The target is a DUF4160 domain-containing protein from Lachnospiraceae.

Target sequence: MPVPQFNCFFGLRIFYWSKEGRPLEPIHFHVAKRPREHSTKVWILEDRSLKVEYISDDIDKKTLSRVLVMMEQYVNEYISEWEDFFGERATYIKDH

Starting binder sequence: MARYEASLDEEEGTLTVRDSEGYTVELDYKDYEAALSLFGDTLSVSVTRFSGNTAIMRSARRPATLETARKALERLVELFRKGEDLFDVLQ

Computed backbone of the complex, before any changes:
């Protein structure tokens, strides 16, 4: 069951799943018109850049690019929301 | 200041630059998406690189005026002309 989305930009919802396995995955958010399995997955990196793990077929890349700009503008708020919800510090994928 | 013209189409997510000498530099937005935005008094310059079904976005932010935003655009054009990887400029 998804956690209520943090923001909605350009008709797309930004959200995370309330049920995560253990250990907790590195911080990430999904982007979708409606939350569902295999929604576009976006990692937040330690340097606050964003990496898209995969783009679901139903999302236009131009619209996604605009959503990524908005996500980057609010990245610290997303990190705070993640940490507050899961009760632990975020970890980040390594991408050199 | 009138040595170049720049347009950013926020709806299309494209960056088009034309200098005062009458040529246009068009970035290949299928592999790169670049955006400049003046958000309050802060310029954000971001570049998103798509690779198949993945992407990575990097950005830089700085205090800005309209003049410094125009200079940042001129710098992006210069780097593009030199064959620099625009994505790496923002690291």

All structures and binding outcomes here are computational predictions, and none comes from an experiment.

Problem: Would you be able to tell me whether the binder replacements p.Glu11Arg, p.Asn53Asp and p.Ala55Leu damage the interface, relative to the reference (the best design so far, initially the starting binder)?

Solution: Yes, predicted binding suffers. Neither design docks reliably, so contacts cannot explain how these changes in two loops and strand 6 act. The reference stays.

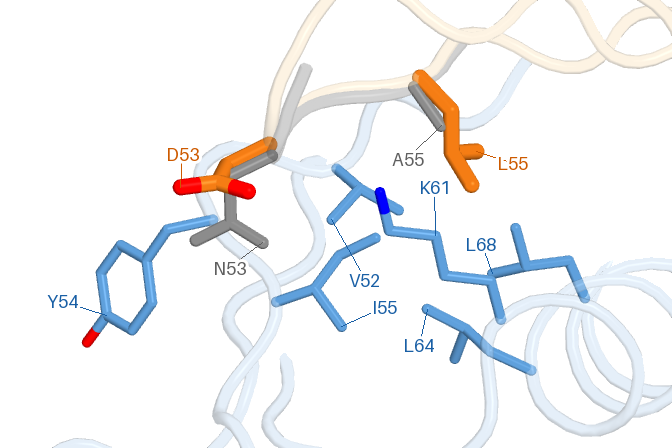
Binder p.Ala55Leu and p.Asn53Asp near target Val52, Tyr54 and Ile55, with old side chains gray, new ones orange and target residues blue. The close-ups each come from a single predicted structure, whose polar contacts are dashed; the discussion ignores those that don't recur across predictions.

Problem: True or false: the candidate with p.Ala35Ile, p.Phe39Arg and p.Ser59Thr binds less tightly than the reference.

Solution: False; it is predicted to bind far more tightly, and becomes the reference. A defined complex emerges. On binder strand 4, Ile35 rests against target Arg66 and Val69, while Arg39 grazes target Gln73. On strand 6, Thr59 leans on target Glu72. Branched side chains suit strands and plausibly fit this helical surface, but no single replacement can take the credit.

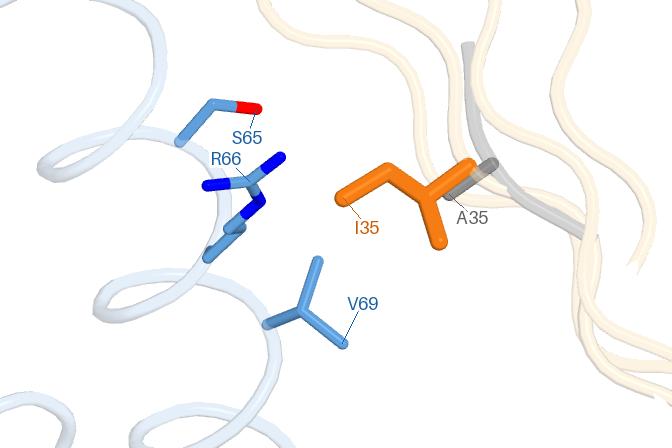
Binder p.Ala35Ile beside target Ser65, Arg66 and Val69.

Problem: Is the combination of p.Thr54Pro, p.Arg58His and p.Arg61Tyr harmful or helpful?

Solution: Very harmful, the prediction suggests, and it is dropped. All sit on binder strand 6, where Thr54 brushes target Val52, Glu53 and Ile55, Arg58 brushes target Ser49 and His96, and Arg61 forms a salt bridge with target Glu72. The candidate has no dependable binding arrangement. Proline may distort the strand, and tyrosine cannot supply the bridge's charge.

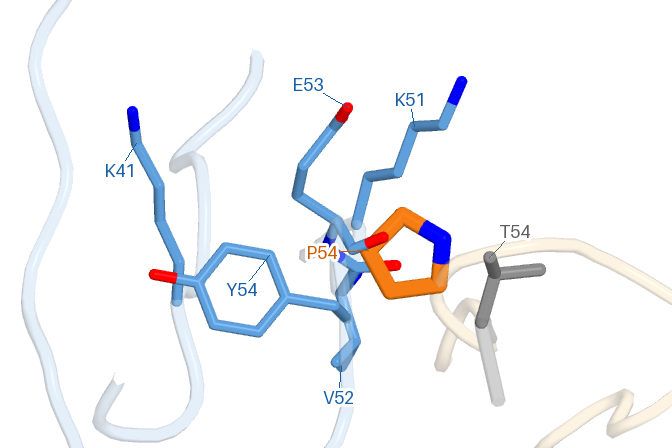
Binder p.Thr54Pro, laid onto the earlier design's pose, near target Lys51, Val52 and Glu53.

Problem: Does p.Arg3Glu damage the interface?

Solution: No, binding likely holds. Neither side chain at this binder loop position keeps contact with the target, which probably explains why reversing the charge matters little. The reference is unchanged.

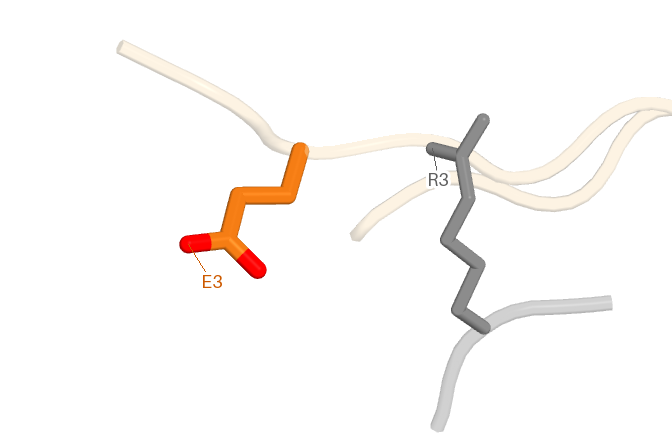
Binder p.Arg3Glu, with the old binder laid onto the new pose and no target residue close enough to draw.

Problem: True or false: p.Arg39Phe with p.Thr54Ser weakens binding.

Solution: True, predicted binding is far weaker, and both are discarded. Binder Phe39 loses arginine's light touch on target Gln73, while Ser54 keeps threonine's glancing contacts. Elsewhere, binder Met57 shifts from target Leu50 to Val69, and binder Thr59 stops resting on target Glu72. The interface seems to slip, though either replacement could be responsible.

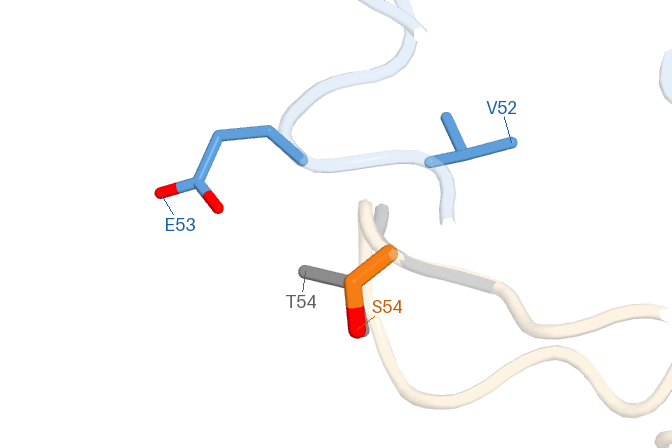
Binder p.Thr54Ser beside target Val52 and Glu53.

Problem: Is p.Arg39Met harmful or helpful?

Solution: Neither, by prediction, so Arg39 stays. Methionine lies more fully against target Gln73 than arginine does, and binder Ile56 settles against target Lys51. Positive charge thus appears unnecessary at binder position 39, where another long, flexible side chain serves equally well.

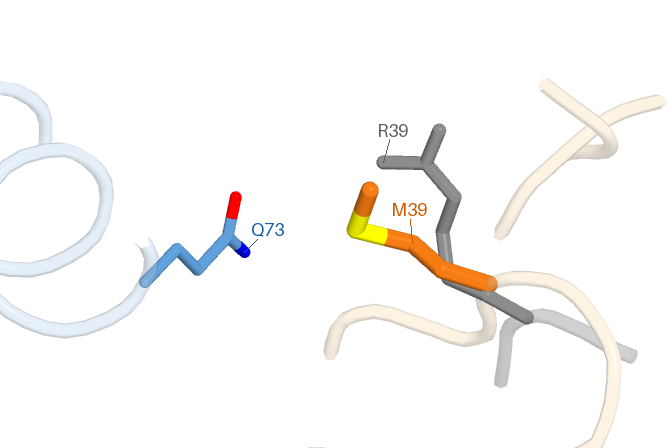
Binder p.Arg39Met beside target Gln73.

Problem: Can you tell whether p.Glu26Ser damages the interface?

Solution: Yes, binding likely suffers, and Glu26 is retained. This glutamate on binder strand 3 lies along target Arg66 and forms a salt bridge with it. Short, neutral serine offers only a hydrogen bond. New contacts from binder Asp28 to target Lys62, and a backbone hydrogen bond from binder Gly52 to target Lys61, apparently cannot make up for the lost reach and charge.

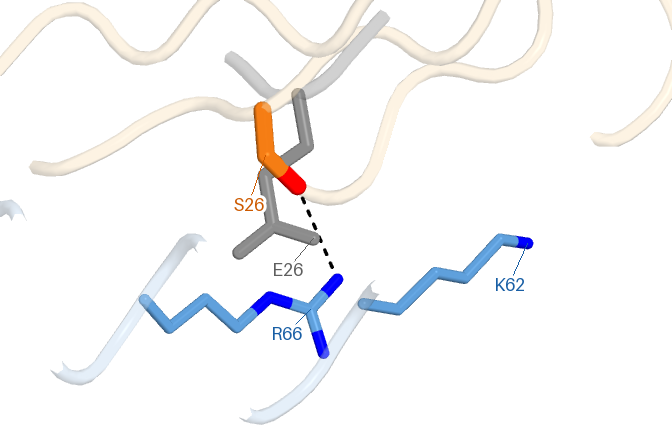
Binder p.Glu26Ser beside target Lys62 and Arg66.

Problem: True or false: the candidate with p.Arg3Glu, p.Asp28Asn and p.Ile56Leu binds less tightly than the reference.

Solution: False; predicted binding is roughly equal, and none is adopted. Binder position 3 still makes no lasting contact. On strand 3, Asn28 gives up aspartate's salt bridge to target Lys62. On strand 6, Leu56 sits against target Lys51, where isoleucine only skims target Leu45, Leu50 and Lys51. The loss and gain may cancel, or both may be minor.

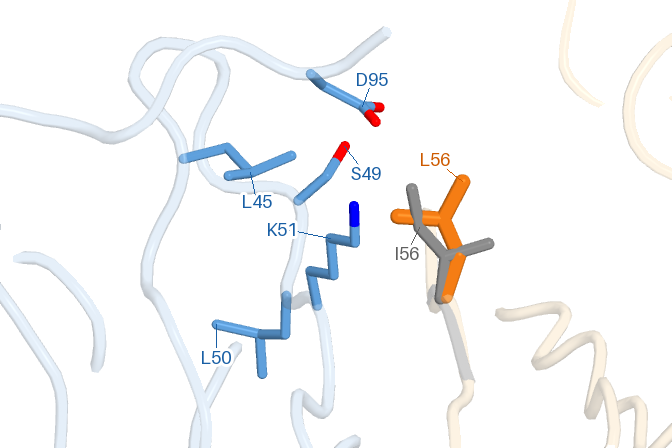
Binder p.Ile56Leu near target Leu45, Leu50 and Lys51.

Problem: Is pairing p.Glu26Tyr with p.Met57Arg harmful or helpful?

Solution: Very harmful in the model, so the reference stands. The candidate no longer docks convincingly. Tyrosine removes the binder's charge partner for target Arg66. Binder Met57, on strand 6, shares a backbone hydrogen bond with target Leu50 and nestles against target Leu50, Leu68 and Glu72. Arginine would put a charge among those leucines, so both replacements are plausible culprits.

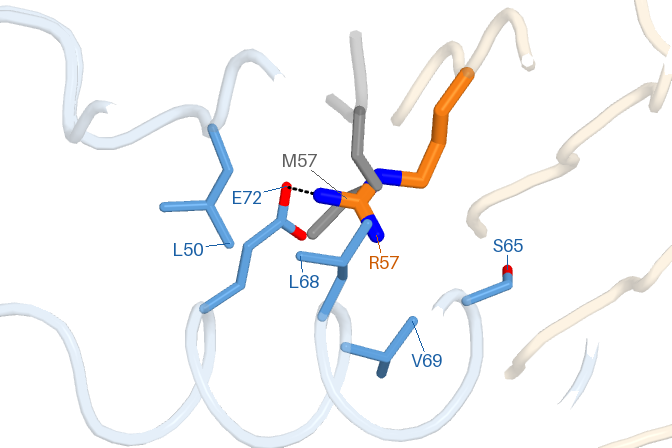
Binder p.Met57Arg near target Leu50, Leu68 and Glu72.

Problem: Would you say that p.Ile56Arg and p.Arg58Ser together damage the interface?

Solution: Yes, binding likely suffers, and neither is kept. Binder Arg56 goes well beyond isoleucine's faint contacts: it presses on target Leu45 and Lys51, hydrogen-bonds to target Ser49 and forms a salt bridge with target Asp95. Binder Ser58 still brushes target Ser49 but no longer reaches His96. These richer contacts do not explain the decline.

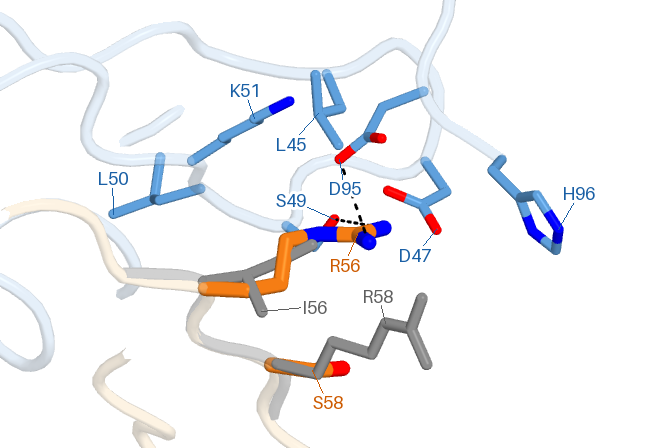
Binder p.Ile56Arg and p.Arg58Ser near target Leu45, Ser49, Lys51, Asp95 and His96.

Problem: True or false: p.Ile35Pro with p.Thr59Ser loosens binding.

Solution: True, computed binding is much weaker, so the reference remains. Binder Pro35 only grazes target Val69 and loses isoleucine's hold on Arg66. Binder Ser59 hydrogen-bonds to target Glu72 instead of resting against it. Binder Glu26 and Asp28 lose their salt bridges to target Arg66 and Lys62, despite new links from binder Gly52 to target Lys61 and binder Arg58 to target Asp95. Proline may disturb strand 4 and its neighbor, though its effect is not isolated.

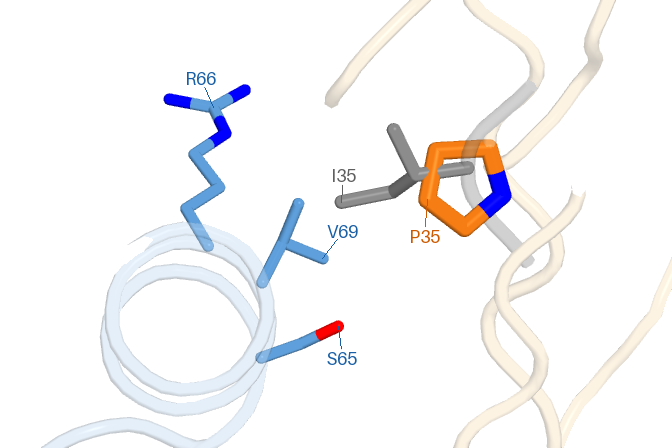
Binder p.Ile35Pro beside target Ser65, Arg66 and Val69.

Problem: Is p.Tyr29Leu harmful or helpful?

Solution: Helpful, according to the prediction, and this candidate becomes the reference. Tyr29 on binder strand 3 has no lasting target contact, and leucine just brushes target Lys61. So faint a contact hardly explains the gain, which may arise within the binder's own fold.

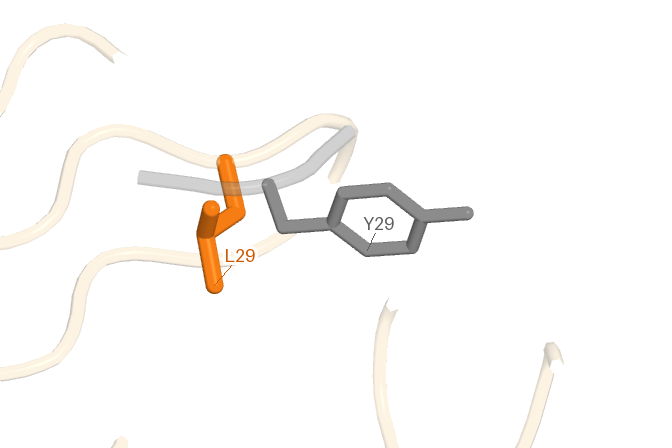
Binder p.Tyr29Leu, with no target residue close enough to draw.

Problem: Do p.Thr48Ile, p.Thr54Ser and p.Met57Ala damage the interface?

Solution: Yes, binding likely suffers, and they are set aside. Ile48 on binder strand 5 meets target Ser65 and Leu68 more fully than threonine does, and Ser54 changes little. Binder Ala57 keeps the backbone bond to target Leu50 and the contact with Leu68, but no longer rests against Leu50 or Glu72. At target Glu72, binder Thr59 switches to hydrogen bonding and binder Arg61 loses its salt bridge. Removing methionine's bulk may unsettle this patch.

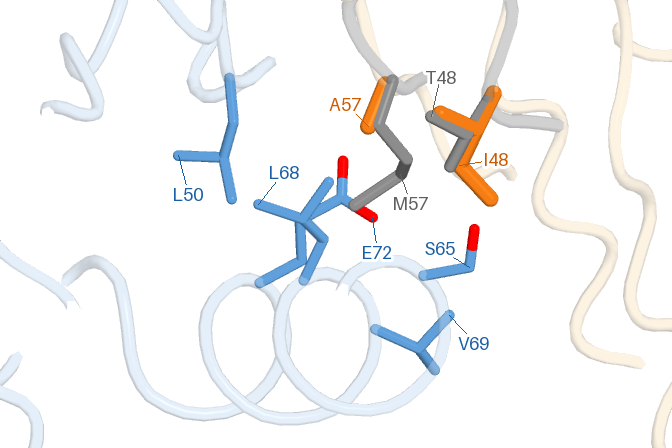
Binder p.Met57Ala and p.Thr48Ile near target Leu50, Ser65, Leu68 and Glu72.

Problem: True or false: the p.Arg61Glu candidate binds less tightly than the reference.

Solution: True, it is predicted to bind less tightly, so Arg61 stays. The salt bridge to target Glu72 disappears, and the binder's new glutamate finds no stable partner. Exchanging an attraction for like charges is the likely cost.

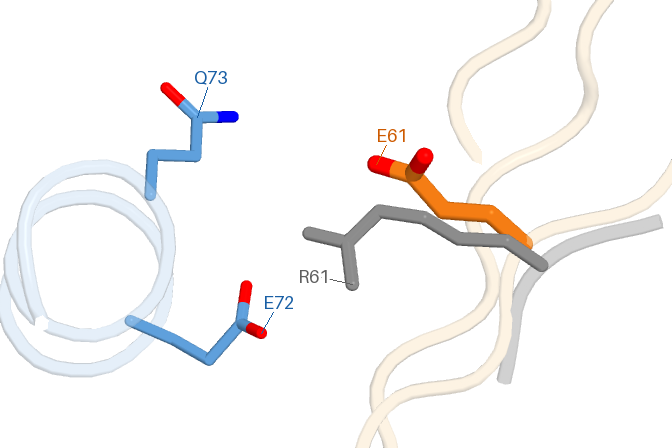
Binder p.Arg61Glu near target Glu72 and Gln73.

Problem: Is the set of p.Ile35Arg, p.Phe50Pro and p.Arg61Gln harmful or helpful?

Solution: Very harmful, the model suggests, and it is rejected. No reliable complex remains. In the reference, binder Ile35 covers target Arg66 and Val69, Phe50 on binder strand 5 lies against target Ile55 and Lys61, and binder Arg61 pairs with target Glu72. The candidate brings positive charge toward Arg66, removes an aromatic contact and neutralizes a salt bridge, any of which could contribute.

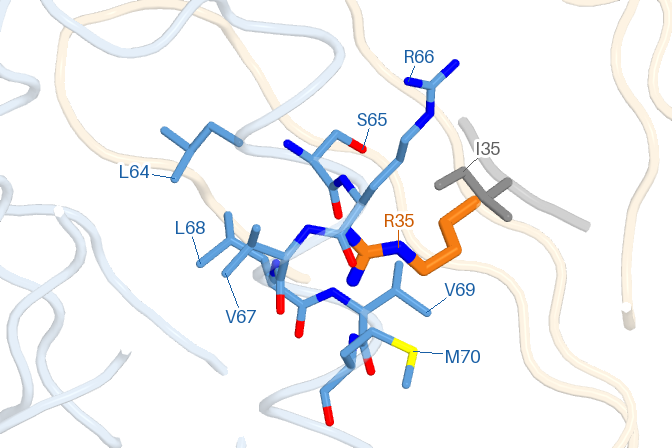
Binder p.Ile35Arg, laid onto the earlier design's pose, near target Ser65, Arg66 and Val69.

Problem: Would you be able to tell me whether p.Ile35Pro with p.Thr54Ser damages the interface?

Solution: Yes, predicted binding suffers greatly, and the reference holds. Docking becomes uncertain, leaving no trustworthy counterpart to binder Ile35's contacts with target Arg66 and Val69, or binder Thr54's light ones around target Val52. Proline lacks the backbone hydrogen that strands use for pairing, which makes it a suspect, but serine is not cleared.

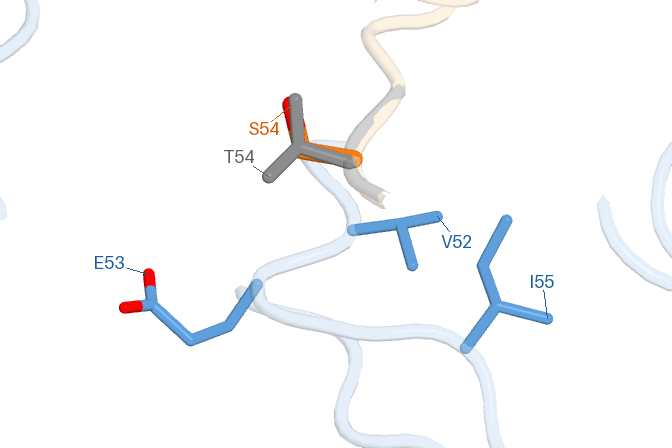
Binder p.Thr54Ser near target Val52, Glu53 and Ile55.

Problem: True or false: p.Thr16Leu with p.Ile56Leu weakens binding.

Solution: False; predicted binding is tighter, and both enter the reference. Position 16 on binder strand 2 makes no steady target contact before or after. Binder Leu56 again turns isoleucine's faint contacts into a firmer one with target Lys51, and binder Glu33 gains a salt bridge to target Lys62. Since Leu56 also appears in an earlier neutral candidate, the credit cannot be assigned.

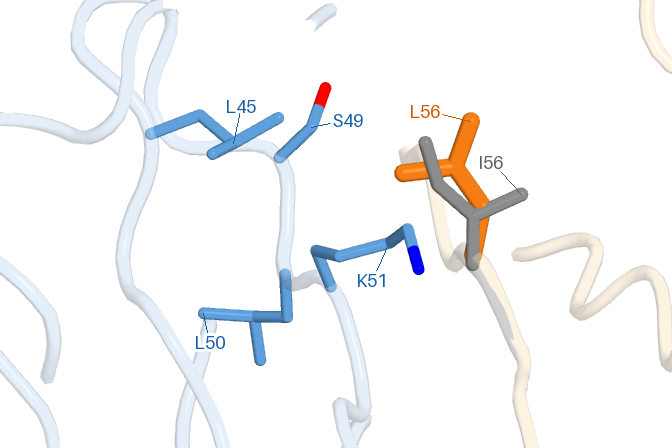
Binder p.Ile56Leu near target Leu45, Leu50 and Lys51.

Problem: Is combining p.Gly52Gln, p.Thr54Asn and p.Arg61Tyr harmful or helpful?

Solution: Harmful, by prediction, and none is carried forward. Binder loop position 52 still has no steady contact, and Asn54 keeps threonine's light ones. Binder Tyr61 rests on target Glu72 and hydrogen-bonds to it, but lacks arginine's salt bridge. Binder Glu33 also loses its bridge to target Lys62. These lost charge pairs may account for the decline.

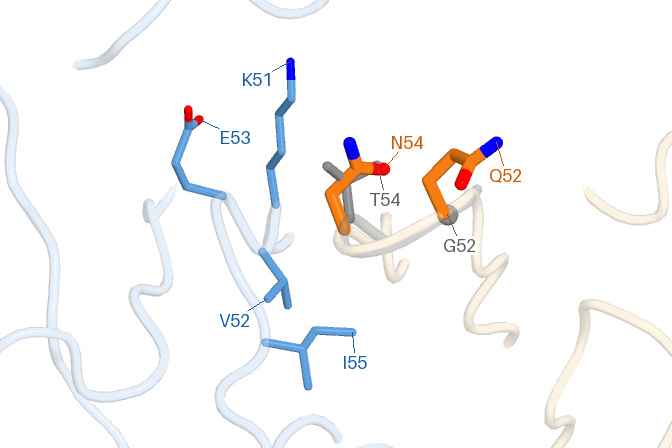
Binder p.Thr54Asn and p.Gly52Gln near target Val52, Glu53 and Ile55.

The best design carries p.Thr16Leu, p.Tyr29Leu, p.Ala35Ile, p.Phe39Arg, p.Ile56Leu and p.Ser59Thr. It has a confidently modelled interface and is predicted to bind far better than the starting binder.

Final binder sequence: MARYEASLDEEEGTLLVRDSEGYTVELDLKDYEAILSLRGDTLSVSVTRFSGNTALMRTARRPATLETARKALERLVELFRKGEDLFDVLQ

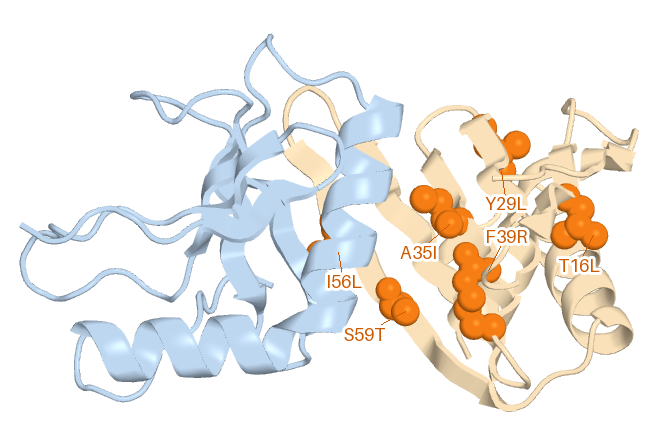
The whole final complex, with the target pale blue, the binder pale orange and side chains that differ from the start as orange spheres.

The predictions favor a binder that pairs with the target's strand edge while covering the neighboring helix. Binder Asn53, Ala55 and Met57 make backbone hydrogen bonds with target Ile55, Val52 and Leu50, respectively. Nonpolar side chains suit the surfaces alongside: a long one such as binder Met57 for target Leu50 and Leu68, a branched one such as binder Ile35 for target Ser65, Arg66 and Val69, and binder Phe50 for target Ile55 and Lys61. Binder Leu56 and Thr59 add contact with target Lys51 and Glu72.

Around these, the predictions favor complementary charges, with binder Glu26 facing target Lys62 and Arg66, binder Glu33 facing target Lys62, and binder Arg61 facing target Glu72. They also favor leucine at binder position 29, for unclear reasons, and tolerate arginine or methionine at 39. They argue most directly against serine at binder position 26 and glutamate at 61. On the evidence of combined replacements only, they also discourage proline in the contacting strands, shrinking or charging Met57, and replacing Thr54.